Designing a minibinder against an ACT domain-containing protein

The target is an ACT domain-containing protein from unclassified Elusimicrobiota.

Target sequence: MPVKLIRQYTVFLPNVPGALSKFIELFANEGVNIIGIASEIRDDSGVVRVAVDAERKVSHILTGAGFTTIETSMISLELPDKPGQLLRLAKVLGENNINITTVYGTSFGGASGRLLLNVSDADRALGVLKAEMGIK

Starting binder sequence: DPPRQAATFRVRRDGNGYRAERVASSPNPDIEVTLDLREDGRLIVRVRYRNGRVIEVEIEFARRQ

A model of the two together, with the target as the first chain:
Amino acid sequence: MPVKLIRQYTVFLPNVPGALSKFIELFANEGVNIIGIASEIRDDSGVVRVAVDAERKVSHILTGAGFTTIETSMISLELPDKPGQLLRLAKVLGENNINITTVYGTSFGGASGRLLLNVSDADRALGVLKAEMGIK
Amino acid sequence: DPPRQAATFRVRRDGNGYRAERVASSPNPDIEVTLDLREDGRLIVRVRYRNGRVIEVEIEFARRQ
């Protein structure tokens, strides 16, 4: 399916060298596949957002390792890698009063890319996107 | 006082606000977590470590004017 809900974990890291790599090793050791990752180094915080198409054990793995996290729903969407597709997406969501707060993209090759979206209302966004971007 | 724990909070939209559910926790005397819903629909999550380090992040759930 070209559009689905996945899980995002916003993870609070100590702001020390090597914290991100230690966090990624935890996922590797537990066999959790990271679909997308974005780190934010802000003035006073170290925060990592990871997107996983994962089972429920991720929250227990992270919390058991001492990480505090925020789990939210995120949209995973495949789009043709063509001009105007991102604009069309933004217009569809905007017309439905759904705010896009974060966008990061991944590519697995070929003529399409995958976008990972944080939105203000993920369940409603899924429905809107299926109606506008899915099969008739 | 917020409990000293590492935790995962599942957060989702609920009407014009949010719902947060603690779905995992582990005692951790070095960590304090607070959640603060702002009037403009932002959720501020603050983690305070025993050594005084504070990490803050915001999550937006509503389109604001």
């Amino acid at each position: 399916m070209p559009v689905k809900l996945i899980r995002q974990y916003t993870v609070f890291l100590p702001n020390v060298p090597g914290a991100l790599s230690k966090f990624i090793e935890l996922f590797a050791n537990e066999g959790v596949n990271i679909i997308g990752i974005a780190s934010e180094i802000r003035d006073d915080s170290g925060v990592v957002r990871v997107a996983v198409d994962a089972e429920r054990k991720v929250s227990h793995i992270l919390t058991g390792a001492g990480f505090t996290t925020i789990e939210t729903s995120m949209i995973s969407l495949e789009l043709p890698d063509k001009p105007g597709q991102l604009l069309r997406l933004a217009k569809v969501l905007g017309e439905n009063n759904i705010n896009i707060t974060t966008v990061y993209g991944t590519s697995f090759g070929g003529a399409s890319g995958r976008l990972l979206l944080n939105v203000s209302d993920a369940d409603r966004a899924l429905g809107v996107l299926k109606a506008e971007m899915g099969i008739k | 006082d917020p409990p000293r724990q590492a935790a995962t909070f599942r957060v989702r939209r609920d009407g014009n606000g949010y719902r947060a559910e603690r779905v995992a926790s582990s005692p951790n005397p070095d960590i304090e977590v607070t959640l603060d819903l702002r009037e403009d629909g932002r959720l501020i999550v603050r983690v305070r470590y025993r050594n005084g380090r504070v990490i803050e992040v915001e999550i937006e759930f509503a389109r604001r004017q």

Every structure and binding outcome here is computed by a model, not measured.

The starting binder is our reference, and its Ala24 rests against the target's helical Ser59, His60 and Thr63. Should p.Ala24Met be considered a gain-of-binding mutant?

Prediction: No, it loses binding. Met24 keeps target His60 and Thr63 but loses Ser59, suggesting that a long side chain fits poorly here.

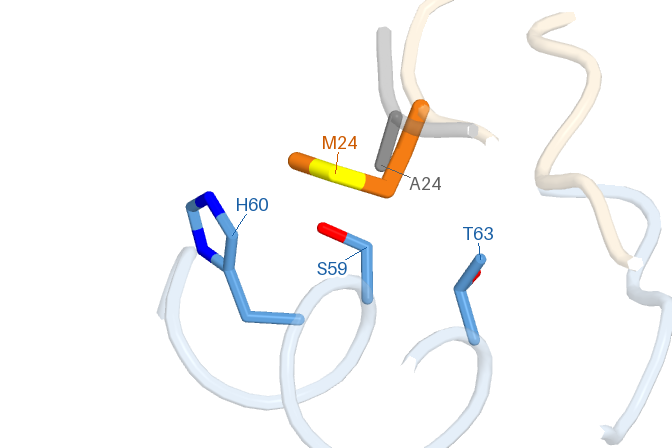
Substitution p.Ala24Met, with the old side chain gray, the new one orange, and target Ser59, His60 and Thr63 blue. Only one of the repeated predictions is pictured each time, with dashes for its possible hydrogen bonds; some don't hold up in repeat predictions, and the text doesn't count them.

Binder Thr8, in the first strand, touches target Ser59 and hydrogen-bonds to Thr63 and Thr69. Is p.Thr8Tyr, together with p.Ala24Asn against the same helix, bad news for binding?

Prediction: Yes, very bad news. No reliable complex emerges. Both substitutions add bulk near the helix, and either could crowd it.

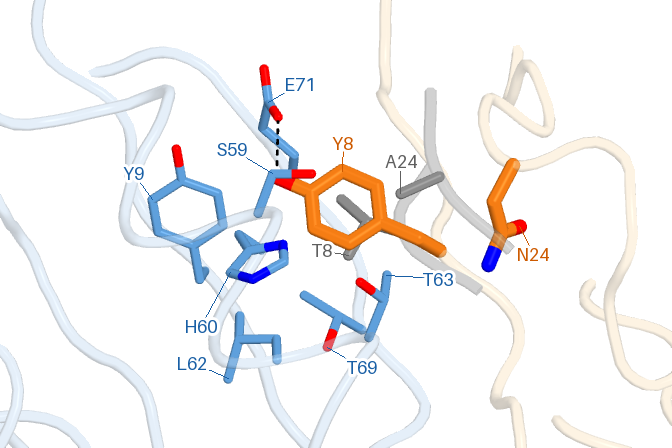
Substitutions p.Thr8Tyr and p.Ala24Asn with target Ser59, His60, Thr63 and Thr69.

Binder Ser25 grazes target Thr63, while binder Ile55 lies against target Phe12 and Ser45. Is p.Ser25Pro with p.Ile55Val better, worse or a tie?

Prediction: Far worse. The binder cannot be placed with confidence. Proline may disrupt the second strand, though valine's shorter reach could also matter.

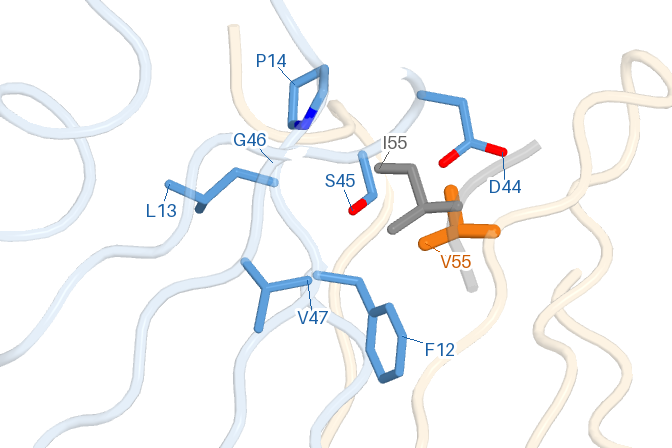
Substitution p.Ile55Val, laid onto the reference pose, with target Phe12 and Ser45.

Binder Ala7 hydrogen-bonds through its backbone to target Thr68 and Thr69, and binder Val47 contacts target Phe12 and Thr68. How would p.Ala7Lys with p.Val47Ser change the interaction?

Prediction: It would weaken it greatly. The binding mode is uncertain. Serine may leave the aromatic ring poorly covered, but lysine's part cannot be separated.

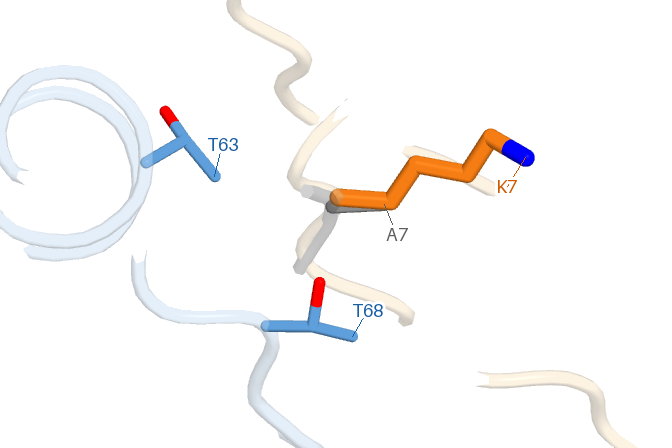
Substitution p.Ala7Lys with target Thr63 and Thr68.

Binder Ala6 sits on target Gly66, and binder Val54 brushes target Asp44. Does p.Ala6Leu with p.Val54His count as a gain of binding?

Prediction: No, it is a large loss. No dependable pose remains. Perhaps leucine is too large to lie so near the target's loop.

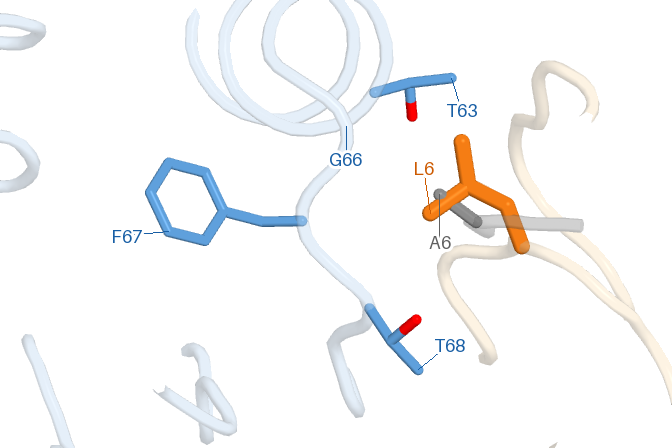
Substitution p.Ala6Leu with target Gly66 and Phe67.

Recall that binder Thr8 bonds to target Thr63 and Thr69, and binder Ile55 covers target Phe12. May I ask whether p.Thr8Ile with p.Ile55Met is bad news?

Prediction: Yes, severely so. The model finds no convincing arrangement. Isoleucine branches like threonine but lacks its hydroxyl, a plausible cost, although methionine may contribute.

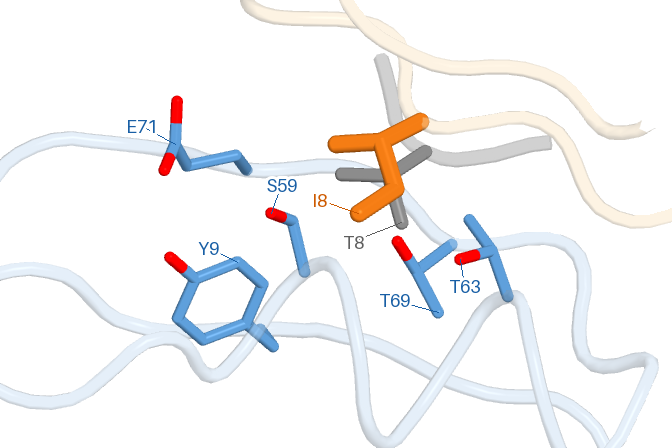
Substitution p.Thr8Ile with target Ser59, Thr63 and Thr69.

Binder Arg22 has no consistent target contact, unlike Ile55 with its hold on target Phe12 and Ser45. Which tag fits p.Arg22Val with p.Ile55Pro: better, worse or tie?

Prediction: Worse. Pro55 meets target Asp44 instead, and binder Val45 also leaves target Phe12. New contacts appear elsewhere, but apparently fail to compensate; proline may distort the fifth strand.

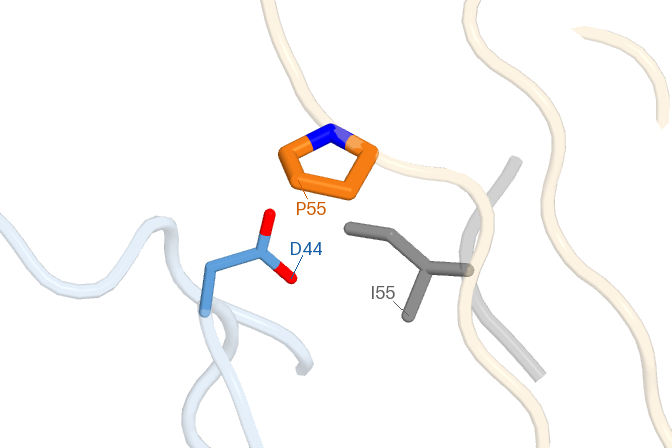
Substitution p.Ile55Pro with target Asp44, the old binder laid onto the new pose.

Binder Ala24 nestles against the target's helix, and binder Asn28 just reaches target Gly66. What would p.Ala24Leu with p.Asn28Lys do to the interaction?

Prediction: It would weaken it sharply. There is no trustworthy complex to inspect. Crowding at position 24 would agree with the methionine result, though lysine may share the blame.

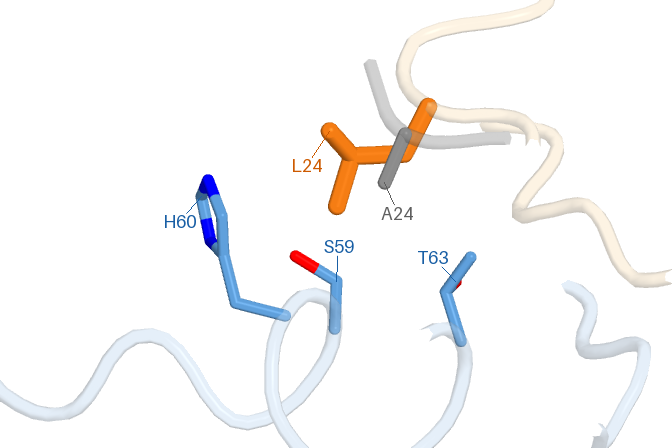
Substitution p.Ala24Leu with target Ser59, His60 and Thr63.

Binder Val23, in the second strand, only skims target Ser59 and His60. Should we call p.Val23Ile a gain-of-binding mutant?

Prediction: Yes, it gains binding. Ile23 settles against target Ser59, its extra carbon probably closing a small gap. This mutant becomes the reference.

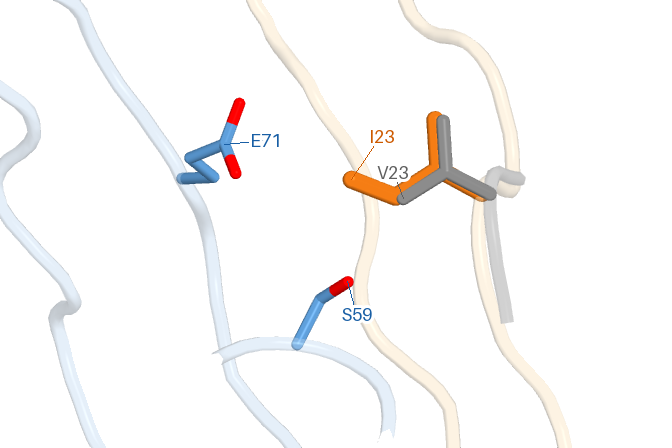
Substitution p.Val23Ile with target Ser59 and Glu71.

Binder Thr8 still bonds to target Thr63 and Thr69, and binder Ile55 still meets target Phe12 and Ser45. Does p.Thr8Ile with p.Ile55Trp spell bad news?

Prediction: Yes, very bad news. No credible pose results. The missing hydroxyl, tryptophan's bulk or both could be responsible.

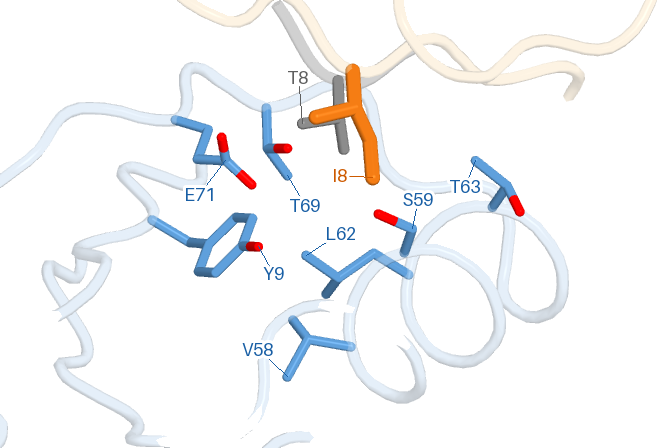
Substitution p.Thr8Ile with target Tyr9, Ser59, Thr63 and Thr69.

Binder Ala7 pairs its backbone with target Thr69, while binder Arg10 forms a salt bridge with target Glu71 near the like-charged target Arg7. Is p.Ala7Gln with p.Arg10His better, worse or tied?

Prediction: Worse. Gln7 preserves the backbone bonds, His10 replaces the salt bridge with a hydrogen bond, and binder Thr8 loses its backbone bond to target Thr63. Which change matters is unclear.

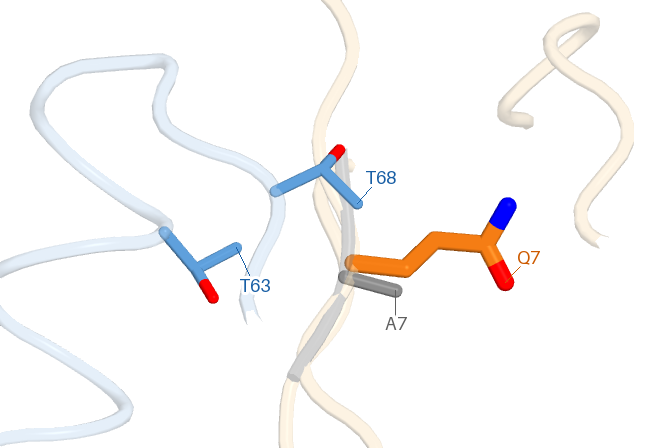
Substitution p.Ala7Gln with target Thr63 and Thr68.

Binder Ile55 offers target Phe12 and Ser45 a purely nonpolar side chain. How would p.Ile55Gln alone change the interaction?

Prediction: It likely wouldn't change it. Gln55 keeps both contacts and hydrogen-bonds to the backbone of target Leu13, perhaps just repaying the cost of taking an amide out of water. The reference keeps isoleucine.

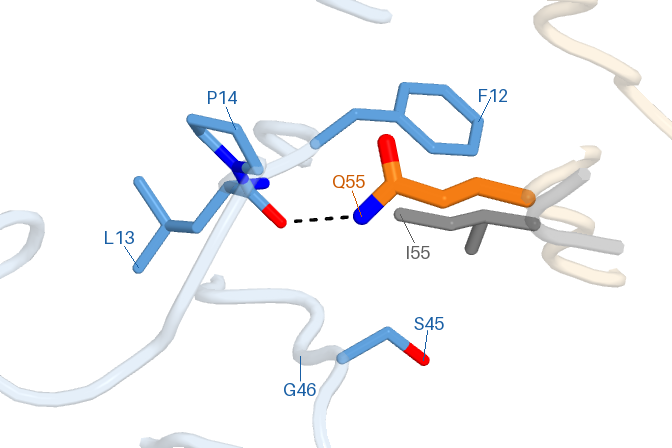
Substitution p.Ile55Gln with target Phe12, Leu13 and Ser45.

Binder Ile31, in the third strand, makes only glancing contact with target Gly66 and Thr68. Is p.Ile31Gln, combined with p.Ile55Gln beside target Phe12, a gain-of-binding mutant?

Prediction: Yes, it gains binding. Gln31 hydrogen-bonds to target Thr68, and Gln55 to the target's backbone at Leu13 and Ser45, although binder Thr8 loses its backbone bond to target Thr63. Since Gln55 alone ties, Gln31 probably helps, by itself or in partnership. Both enter the reference.

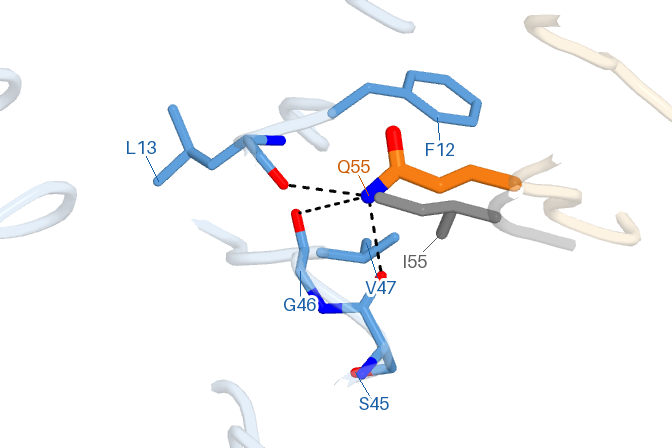
Substitution p.Ile55Gln with target Phe12, Leu13, Ser45 and Gly46.

Binder Ile59 leans on target Ile70. Would p.Ile59Gln be bad news for binding?

Prediction: Yes, it's bad news. Gln59 trades that contact for a hydrogen bond to target Arg49, and binder Gln55 loses its bond to target Leu13. Nonpolar packing seems more valuable here.

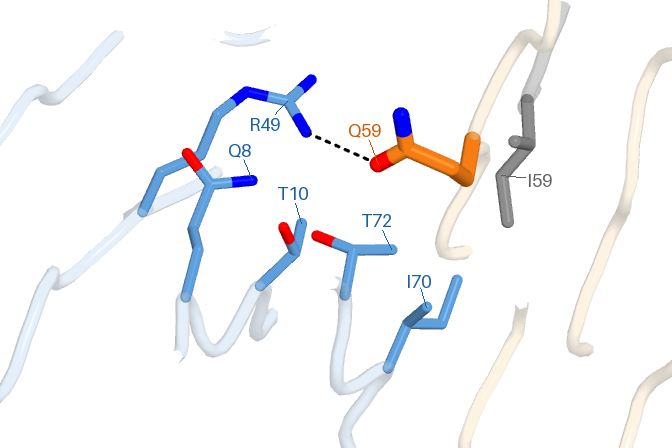
Substitution p.Ile59Gln with target Arg49 and Ile70.

Binder Arg10 lies near both an attractive charge, target Glu71, and a repulsive one, target Arg7. How would you tag p.Arg10Asn: better, worse or tie?

Prediction: Tie. Asn10 hydrogen-bonds to target Glu71, and relief from repulsion may offset the lost salt bridge. That bridge alone thus seems unlikely to explain the earlier histidine mutant. The reference stands.

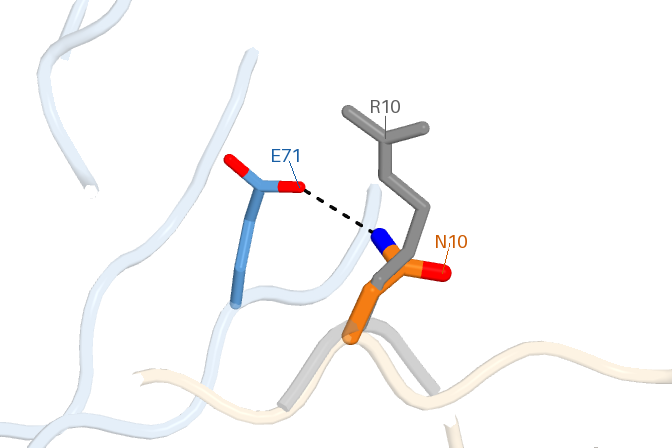
Substitution p.Arg10Asn with target Glu71.

Neither binder Tyr18, in the second strand, nor binder Glu60, in a loop, keeps regular contact with the target. How would p.Tyr18Leu with p.Glu60Pro affect the interaction?

Prediction: It would strengthen it. Neither new residue engages the target consistently, but binder Arg64 gains a salt bridge with target Asp121. Proline might position the loop, though neither substitution is tested alone. Both join the reference.

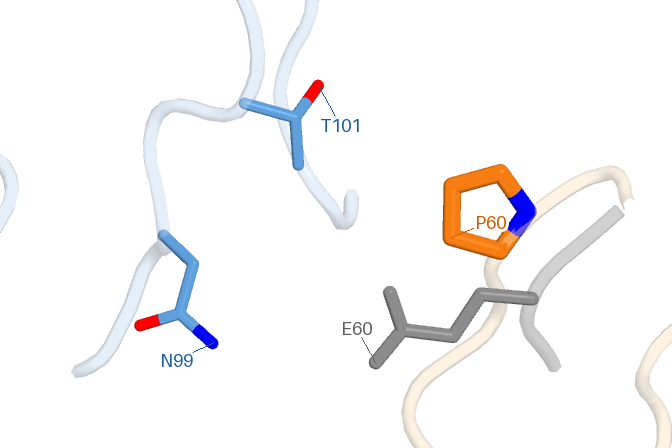
Substitution p.Glu60Pro with target Asn99 and Thr101.

Binder Ala7 holds target Thr68 and Thr69 through its backbone. Should p.Ala7Ile be considered a gain of binding?

Prediction: No, binding is neutral. Ile7 retains those bonds, which may explain the tolerance, although binder Thr8 and Ser26 lose contacts with target Thr63. The reference keeps alanine.

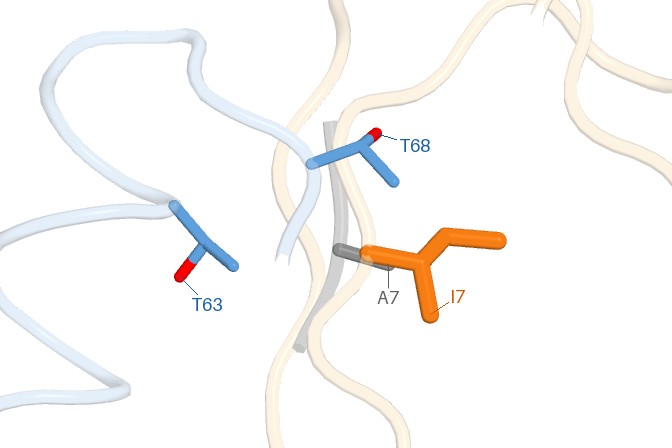
Substitution p.Ala7Ile with target Thr63 and Thr68.

Binder Val11 touches target Ile70 and pairs backbones with target Glu71, while binder Glu56 scarcely reaches target Phe12. Is p.Val11Asn with p.Glu56Trp bad news?

Prediction: Yes, it is. Asn11 loses both interactions, Trp56 still only grazes the target, and the salt bridge from binder Arg64 disappears. Despite new contacts from binder Phe61, the strand pairing may be fraying.

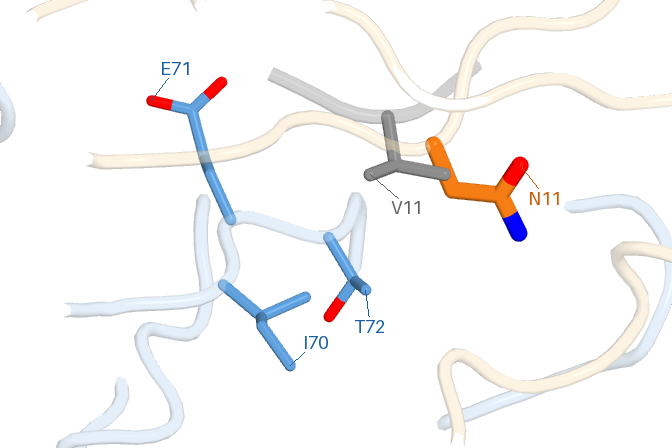
Substitution p.Val11Asn with target Ile70, Glu71 and Thr72.

Binder Ser25 lightly brushes target Thr63, and binder Val33 rests on target Thr68. Is p.Ser25Ala with p.Val33Lys better, worse or a tie?

Prediction: Far worse. The model cannot settle on a complex. Burying lysine's charge is a plausible cause, though alanine's effect is not isolated.

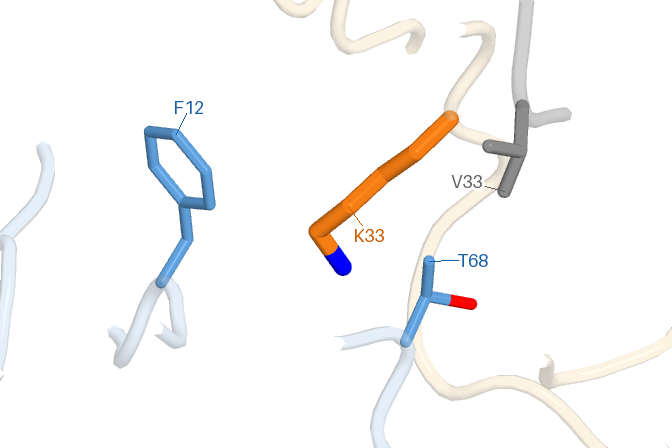
Substitution p.Val33Lys with target Phe12 and Thr68.

The best design overall carries p.Tyr18Leu, p.Val23Ile, p.Ile31Gln, p.Ile55Gln and p.Glu60Pro. Its predicted binding is far better than the starting binder's, and its interface is modelled with confidence.

Final sequence: DPPRQAATFRVRRDGNGLRAERIASSPNPDQEVTLDLREDGRLIVRVRYRNGRVQEVEIPFARRQ

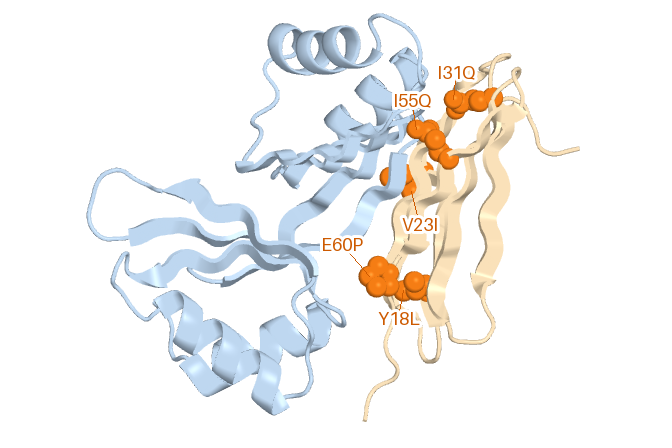
The final complex, with the target pale blue, the binder pale orange, and side chains that differ from the start as orange spheres.

What, then, does this target want? The predictions favor a binder strand whose residues 7, 9 and 11 pair backbones with target Thr69 and Glu71, with some side-chain freedom at binder positions 7 and 10. Against the target's helix, they favor a small Ala24 and a slightly longer reach from Ile23. The hydroxyl-bearing binder Thr8 also looks worth keeping, though it is only ever replaced alongside another substitution.

Over target Phe12, Thr68 and Ile70, the favored surface is nonpolar, supplied by binder Val11, Val33, Val45, Val47, Val57 and Ile59. Beside it, binder Gln31 and Gln55 together add hydrogen bonds. Binder Leu18 and Pro60 help as a pair, possibly by bringing binder Arg64 to target Asp121.

The predictions argue against bulk at binder position 24 and a polar replacement at 59. Less certainly, because the evidence comes from paired substitutions, they discourage larger residues at 6 and 8, polar or charged ones at 11, 33 and 47, and proline within the binder's strands.